# Mutating a nanobody against a DUF1902 protein

The target was a DUF1902 domain-containing protein from Pseudomonadota, possibly a single domain of a larger chain.

Target sequence: MLRIFYMDDCEWWIGDATEAEMIAAFQDEYGEREGMEDEVYALSDDLLDSTPFYYDENDLSLTRTFREQLALEDHNDPTPRLFAGTEW

Starting nanobody: QVQLQESGGGLVQAGGSLRLSCAASGYIFSFSANGWYRQAPGKEREFVAAINIGGRTEYADSVKGRFTISRDNAKNTVYLQMNSLKPEDTAVYYCAARVIGPSRTEYWGQGTQVTVSS

Backbone model:
Amino acid sequence: MLRIFYMDDCEWWIGDATEAEMIAAFQDEYGEREGMEDEVYALSDDLLDSTPFYYDENDLSLTRTFREQLALEDHNDPTPRLFAGTEW
Amino acid sequence: QVQLQESGGGLVQAGGSLRLSCAASGYIFSFSANGWYRQAPGKEREFVAAINIGGRTEYADSVKGRFTISRDNAKNTVYLQMNSLKPEDTAVYYCAARVIGPSRTEYWGQGTQVTVSS
């Protein structure tokens, strides 16, 4: 089942994977980082329902919740991948 | 409509201080990351400071220890406290924002002039 994970620096990933697998994929992309086990977590129902996803970069009045956006993702693709971020 | 309006710029003597403000509207401010950039005449725009949604900060080496970025979610405002100002800090300072989404689009203010005299 696809889940949304907070990874690091306000970057969220999606995948049907364990926290360890999500961390491994993230580190393959960005390089190894210490202590990620203490920072990475799957989002709770409360956070899925309260976190806004800005799906139209040209109209920031348009949002979905993370839960609503999760429902639109490809649930046949389990691969850990970027979902959203504000990374600087 | 996304709006970022900088204020607080002006003329100050070397060694002095200024606090810049960036008032934000048109999106949910508490779910955004913010930054400051600057551009001196004839130079490329350069990064100054950033603050992420969780409050983690980052600074350019040239300003570390002298400048502090902060924000007040109740006022939808980002601040840049600039201490120990040098003539080299003279530039137009721009506020930038990023929101939670699949792209890395940055939203920009119009800038405020900071001039540091000897």

Numbering runs sequentially along each chain, without an antibody scheme. The target's site combined strand residues such as Trp12, Pro52, Phe53 and Tyr54 with loops carrying Leu60, the terminal Trp88 and several acidic side chains.

Every structure and every change in binding described here came from computation, not measurement. Each trial made a pair of mutations in the current lead, initially the starting nanobody, so neither could be judged alone.

## Trial 1: tyrosine 27 to glutamate, alanine 50 to phenylalanine

The predicted affinity for this pair was severely compromised. Binder Tyr27, in CDR1, had rested against target Tyr54 and Leu60, and Ala50, in CDR2, against target Trp88. The variant could not be placed reliably, but a charge beside a hydrophobic patch and a ring crowding the tryptophan were both plausible causes.

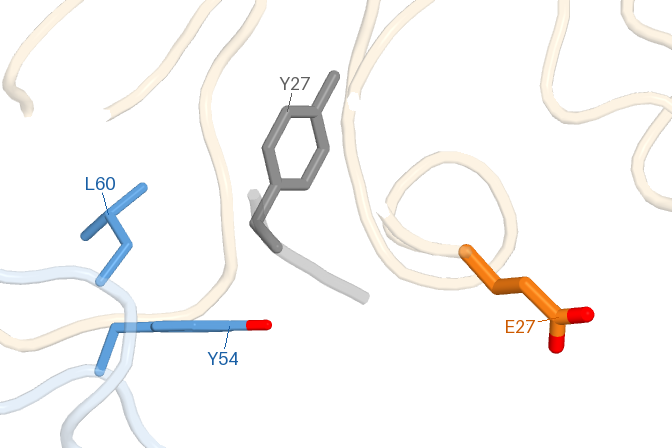
Tyrosine 27 to glutamate, laid onto the earlier pose, with the old side chain gray, the new one orange and target Tyr54 and Leu60 blue. Throughout, dashed lines are the polar contacts of just the one model drawn; the text goes by what most predictions agree on, which may be fewer bonds.

## Trial 2: isoleucine 28 to leucine, proline 102 to arginine

Introduced together, these mutations improved predicted binding and were carried forward. In CDR1, Leu28 kept isoleucine's contact with target Pro52 and backbone hydrogen bond to Tyr54, and now also leaned on Tyr54. In CDR3, Arg102 touched target Phe53 as proline had, adding a salt bridge to Glu73 and a hydrogen bond to the Phe83 backbone. Its long chain and charged tip seemed well matched to aromatic surface bordered by an acid.

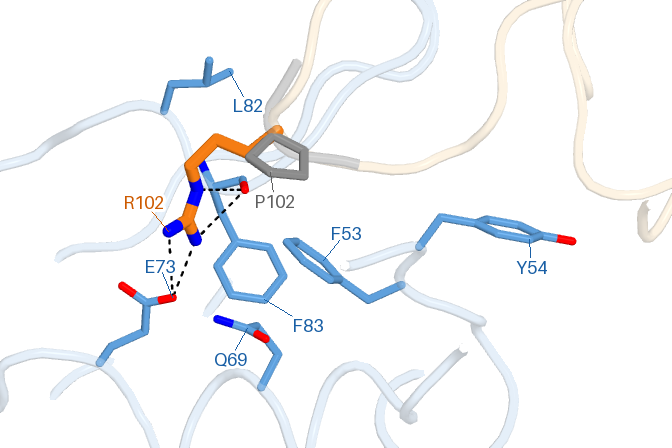
Proline 102 to arginine, with target Phe53, Glu73 and Phe83.

## Trial 3: tyrosine 27 to valine, alanine 97 to serine

Against the current lead, the modelled effect on binding was a large reduction. Binder Tyr27 had covered target Leu60, while Ala97, in CDR3, only grazed target Trp88. No dependable pose emerged. Valine may have been too short to replace the ring, or serine may have disturbed the base of the loop.

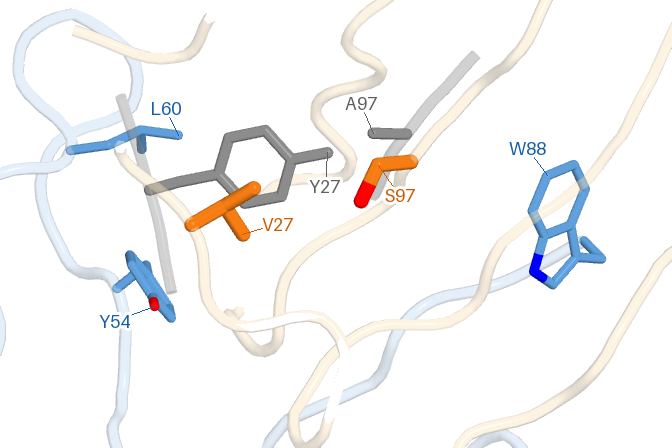
Tyrosine 27 to valine and alanine 97 to serine, with target Tyr54, Leu60 and Trp88.

## Trial 4: phenylalanine 31 to tyrosine, arginine 98 to threonine

Computed affinity improved, and this variant became the current lead. Tyr31, in CDR1, met target Pro52 just as phenylalanine had. Thr98, in CDR3, kept arginine's contact with target Thr86 and hydrogen bond to the Glu87 backbone, but exchanged Trp88 for contact with Glu87. Binder Arg104 settled against target Glu11 and Thr86, while binder Glu106 came unfavorably close to target Glu87. The contacts did not clearly explain the gain.

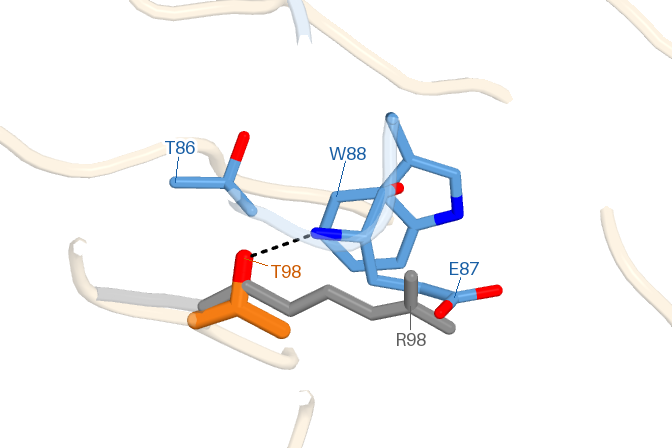
Arginine 98 to threonine, with target Thr86, Glu87 and Trp88.

## Trial 5: tyrosine 27 to serine, tyrosine 107 to arginine

These mutations were predicted to impair binding severely. Both binder tyrosines had lain against target Leu60, and Tyr107, in CDR3, also hydrogen-bonded to the target's Glu57 backbone. The variant's position was too uncertain to interpret, though removing both rings probably left the leucine poorly covered.

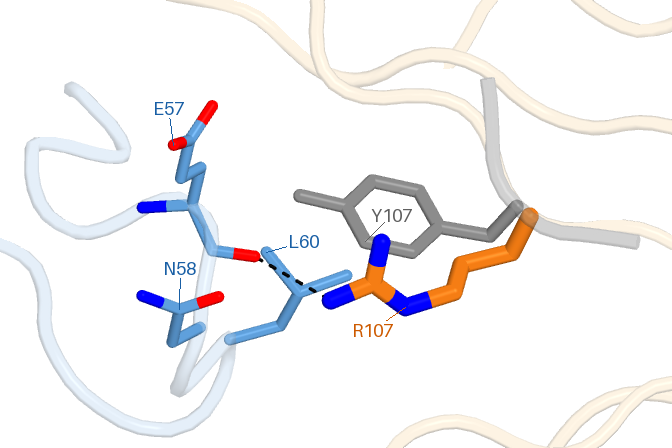
Tyrosine 107 to arginine, with target Glu57, Asn58 and Leu60.

## Trial 6: arginine 104 to tyrosine, glutamate 106 to methionine

The expected effect on binding was an improvement, and both CDR3 mutations were kept. Tyr104 replaced arginine's salt bridge to target Glu11 with a hydrogen bond, and its ring spread across Gly85, Thr86 and Glu87. Met106 removed the negative charge beside target Glu87 and extended to Trp88. Broader packing and relief of repulsion probably outweighed the lost salt bridge.

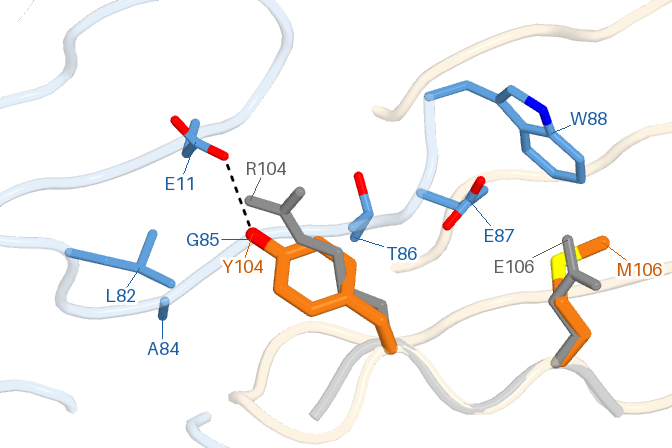
Arginine 104 to tyrosine and glutamate 106 to methionine, with target Glu11, Gly85, Thr86, Glu87 and Trp88.

## Trial 7: tyrosine 31 to aspartate, threonine 98 to arginine

Predicted affinity fell sharply, and the current lead stood. Asp31 gave up tyrosine's contact with target Pro52 to hydrogen-bond with Tyr54, while binder Leu28 lost both Pro52 and its backbone bond to Tyr54. Arg98 left target Glu87 for Thr86 and Trp88, keeping the backbone hydrogen bond. Since earlier leads had accommodated that arginine, the disturbed CDR1 seemed the likelier cause.

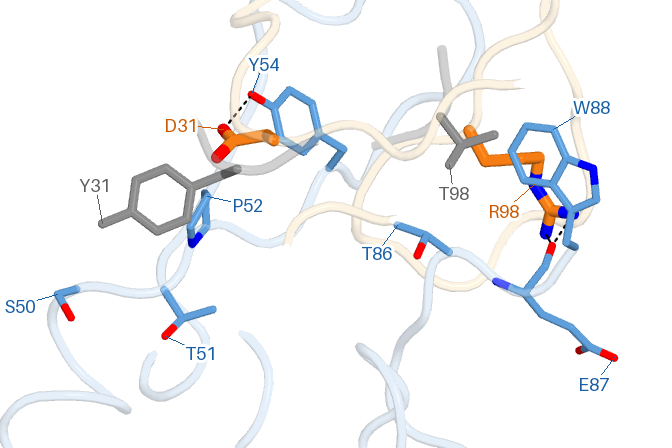
Tyrosine 31 to aspartate and threonine 98 to arginine, with target Pro52, Tyr54, Thr86, Glu87 and Trp88.

## Trial 8: isoleucine 100 to serine, methionine 106 to valine

In this binder, the pair greatly weakened modelled binding. Ile100, in CDR3, had nestled against target Trp12 and Phe66. Serine kept the backbone pairing with target Tyr54 and added a hydrogen bond to the Pro52 backbone, but lost Phe66. Val106 lost methionine's contact with target Glu87 and hardly reached Trp88. A new hydrogen bond apparently could not repay the lost packing.

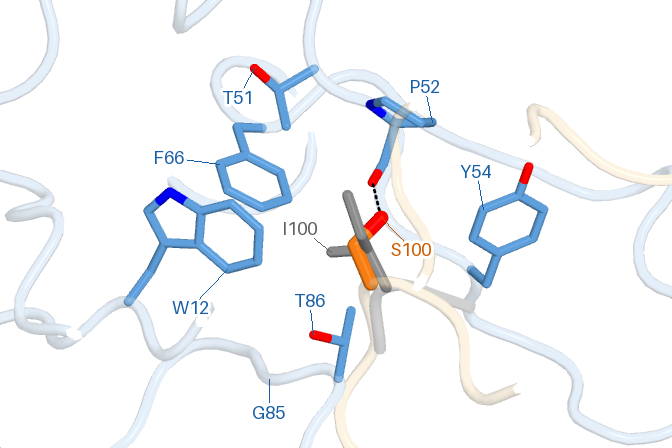
Isoleucine 100 to serine, with target Trp12, Pro52, Tyr54 and Phe66.

## Trial 9: asparagine 52 to aspartate, tyrosine 107 to histidine

Relative to the current lead, the computed effect was a steep reduction in binding. Binder Asp52, in CDR2, still touched target Cys10, but brought negative charge toward a loop containing Asp9. His107 retained target Leu60 without tyrosine's hydrogen bond to the Glu57 backbone, and binder Tyr104 lost its bond to target Glu11. Repulsion and the missing bonds could both have contributed.

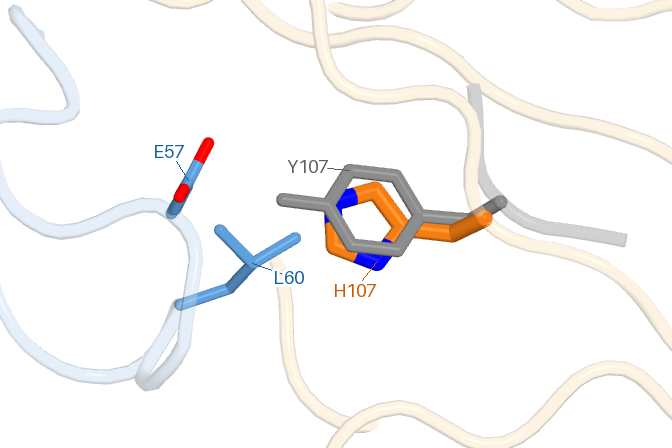
Tyrosine 107 to histidine, with target Glu57 and Leu60.

## Trial 10: asparagine 52 to glycine, isoleucine 100 to valine

The affinity predicted for this variant was compromised. Binder Gly52 lost target Cys10 and only brushed Asp9. Val100 preserved isoleucine's contacts with target Trp12, Phe66 and the Tyr54 backbone, though with one carbon fewer it may have fitted less snugly. Binder Tyr104 again lost its hydrogen bond to target Glu11.

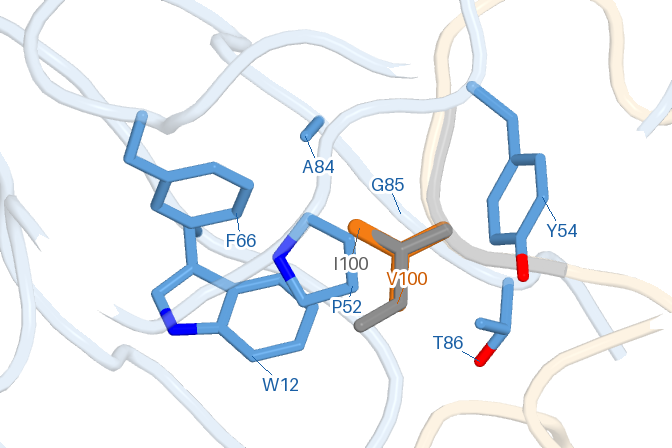
Isoleucine 100 to valine, with target Trp12, Tyr54 and Phe66.

## Trial 11: tyrosine 31 to serine, asparagine 52 to tyrosine

Together, these mutations were expected to impair binding greatly. Ser31 still met target Pro52, with much less surface to offer. Binder Tyr52 reached beyond target Cys10 to Asp9 and Trp88, yet binder Thr98 let go of target Glu87, and Leu28 made less contact with target Tyr54. The added bulk may have displaced neighboring loops.

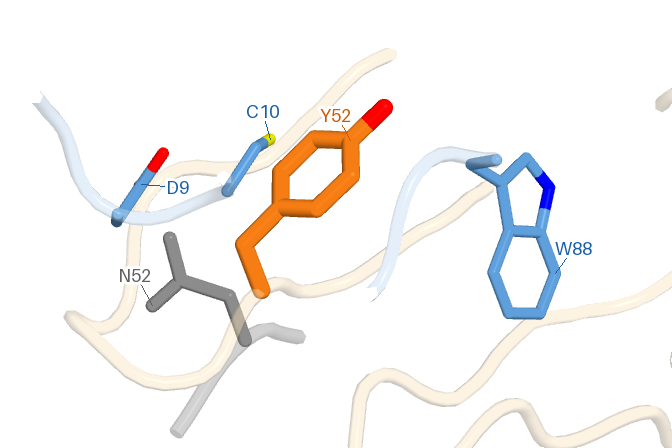
Asparagine 52 to tyrosine, with target Asp9, Cys10 and Trp88.

## Trial 12: threonine 98 to glycine, serine 103 to valine

The modelled effect on binding was a reduction. Gly98 lost threonine's contact and hydrogen bond with target Glu87. In the same loop, Val103 drew back from target Glu57, which serine had touched, and binder Thr105 lost its hydrogen bond there. Glycine may have loosened CDR3, and valine offered no polar partner for the acid.

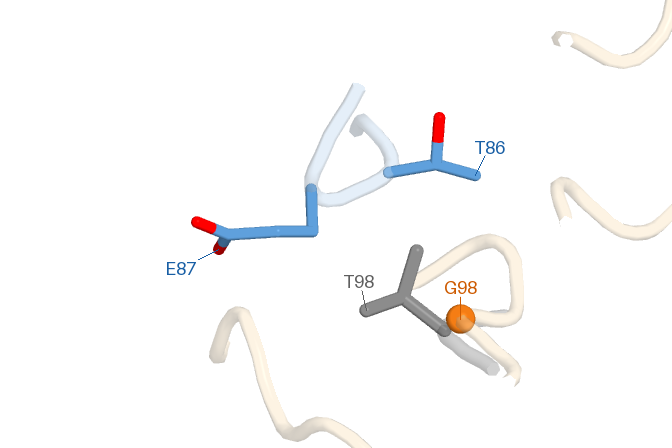
Threonine 98 to glycine, with target Thr86 and Glu87.

## Trial 13: arginine 56 to serine, isoleucine 100 to alanine

Computed affinity was heavily compromised. In CDR2, Arg56 had formed a salt bridge with target Asp9 and a hydrogen bond to the Trp88 backbone, whereas serine only hydrogen-bonded to Asp9. Ala100 retained isoleucine's target partners, Trp12, Phe66 and Tyr54, but a methyl group presumably left space unfilled between the aromatic rings.

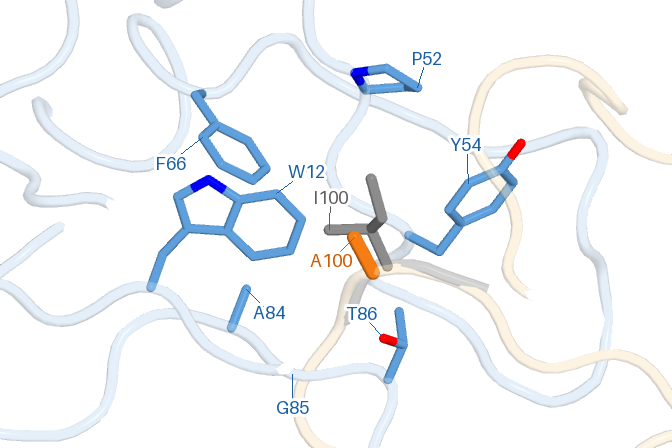
Isoleucine 100 to alanine, with target Trp12, Tyr54 and Phe66.

## Trial 14: glycine 35 to arginine, arginine 102 to leucine

When introduced into the current lead, these mutations impaired predicted binding. Leu102 kept target Phe53 and gained contacts with Leu82 and Phe83, but forfeited the Glu73 salt bridge and the Phe83 backbone bond. Arg35, in CDR1, remained marginal to the interface, as glycine had been. However, binder Ala33, Tyr37 and Phe47 all lost target Trp88, suggesting crowding around the tryptophan.

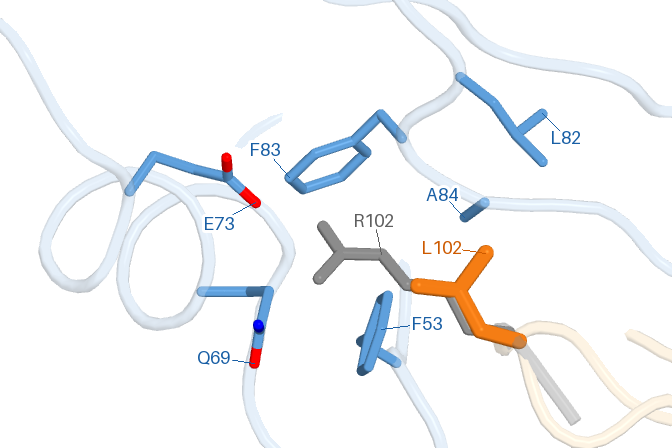
Arginine 102 to leucine, with target Phe53, Glu73, Leu82 and Phe83.

## Trial 15: leucine 28 to asparagine, arginine 102 to lysine

The expected effect was a large loss of binding. Asn28 kept the backbone hydrogen bond to target Tyr54 but none of leucine's packing against Pro52 and Tyr54. Lys102 preserved target Phe53 and the Glu73 salt bridge, touching Phe83 without hydrogen-bonding to it. With the charge retained, lost hydrophobic contact or arginine's hydrogen bond seemed the likely explanation.

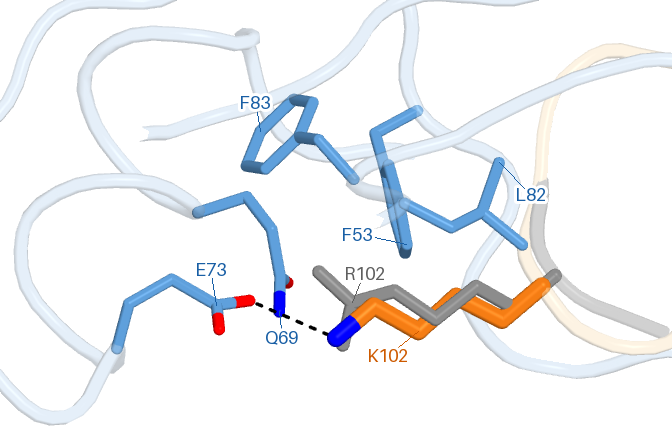
Arginine 102 to lysine, with target Phe53, Glu73 and Phe83.

## Trial 16: tyrosine 31 to proline, tyrosine 104 to arginine

Modelled affinity dropped sharply. Arg104 restored the salt bridge to target Glu11 but lacked tyrosine's contact with Glu87. Pro31 still touched target Pro52, while binder Tyr27 slipped off target Tyr54, and Leu28 stopped packing against Pro52 and Tyr54. Proline's constrained backbone may have reshaped CDR1.

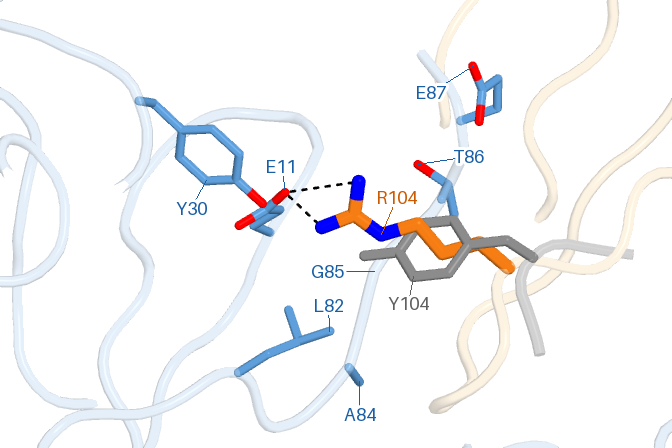
Tyrosine 104 to arginine, with target Glu11, Gly85, Thr86 and Glu87.

## Trial 17: glycine 35 to arginine, tyrosine 104 to tryptophan

This combination was computed to weaken binding. Trp104 kept target Gly85 and Glu87 and reached Leu82, but lost Thr86 and tyrosine's hydrogen bond to Glu11. Arg35 again made little contact itself, while the binder's framework residues Tyr37 and Phe47 lost target Trp88. That recurrence pointed to the arginine as part of the problem.

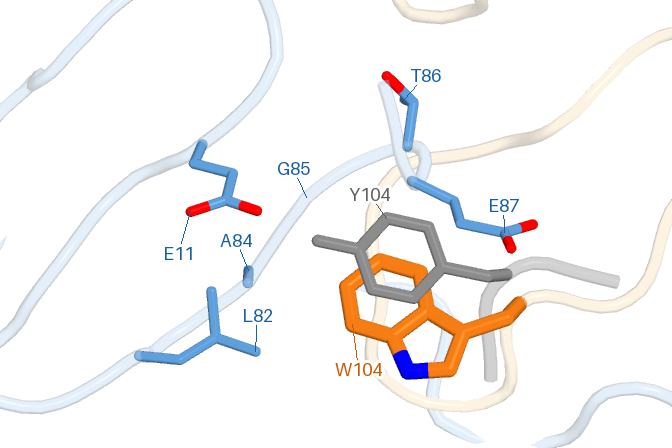
Tyrosine 104 to tryptophan, with target Glu11, Leu82, Gly85 and Glu87.

## Trial 18: leucine 28 to alanine, asparagine 34 to leucine

Judged against the current lead, predicted binding was reduced. Ala28 lost target Pro52 and the backbone bond to Tyr54, which it now scarcely reached. Leu34, also in CDR1, stayed as peripheral to target Trp88 as asparagine had been. Shortening residue 28 offered the more direct explanation.

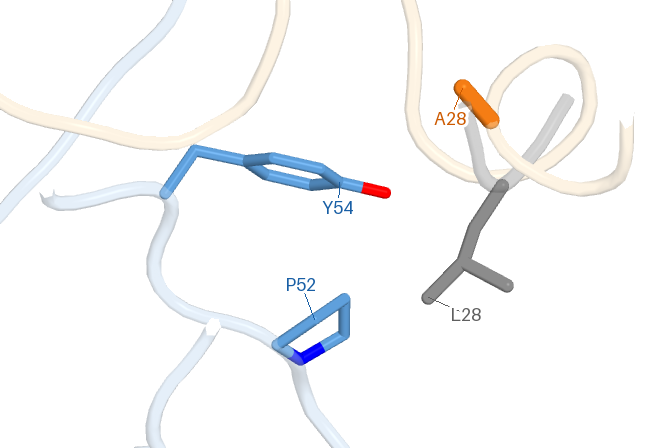
Leucine 28 to alanine, with target Pro52 and Tyr54.

## The final design

The best design came from trial 6 and carried Leu28, Tyr31, Thr98, Arg102, Tyr104 and Met106. It was predicted to bind far better than the starting nanobody, with a confidently modelled interface.

Final sequence: QVQLQESGGGLVQAGGSLRLSCAASGYLFSYSANGWYRQAPGKEREFVAAINIGGRTEYADSVKGRFTISRDNAKNTVYLQMNSLKPEDTAVYYCAATVIGRSYTMYWGQGTQVTVSS

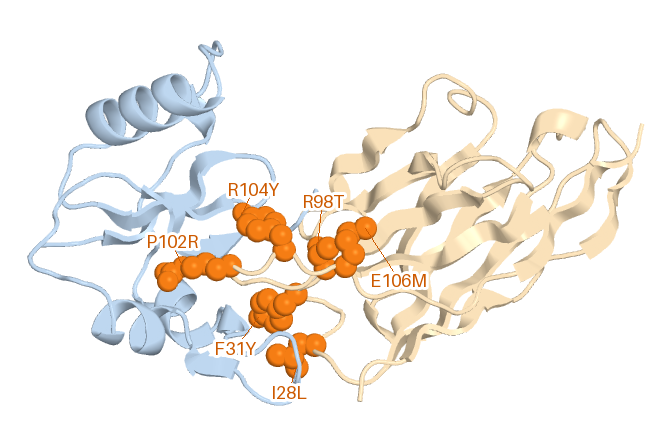
The whole final complex, with the target pale blue, the binder pale orange and the side chains that differ from the start as orange spheres.

## What this target wants

With the caveat that mutations always came in pairs, the predictions favored substantial nonpolar side chains over the target's hydrophobic patches. Binder Tyr27 and Tyr107 covered target Leu60, Leu28 and an aromatic residue at 31 met target Pro52, and Ile100 sat against target Trp12 and Phe66. CDR3 also paired its backbone with target Tyr54 and Gly85.

Around these patches, the predictions favored binder Arg56 and Arg102 opposite target Asp9 and Glu73, Tyr104 bonding to target Glu11, and Thr98 and an uncharged Met106 beside target Glu87.

They argued against replacing binder Tyr27, which always accompanied the loss of a reliable pose, and against shrinking residues 28, 31 or 100. Acidic side chains near the target's own acids also looked best avoided, as did bulk at binder positions 35, 50 and 52, around target Trp88.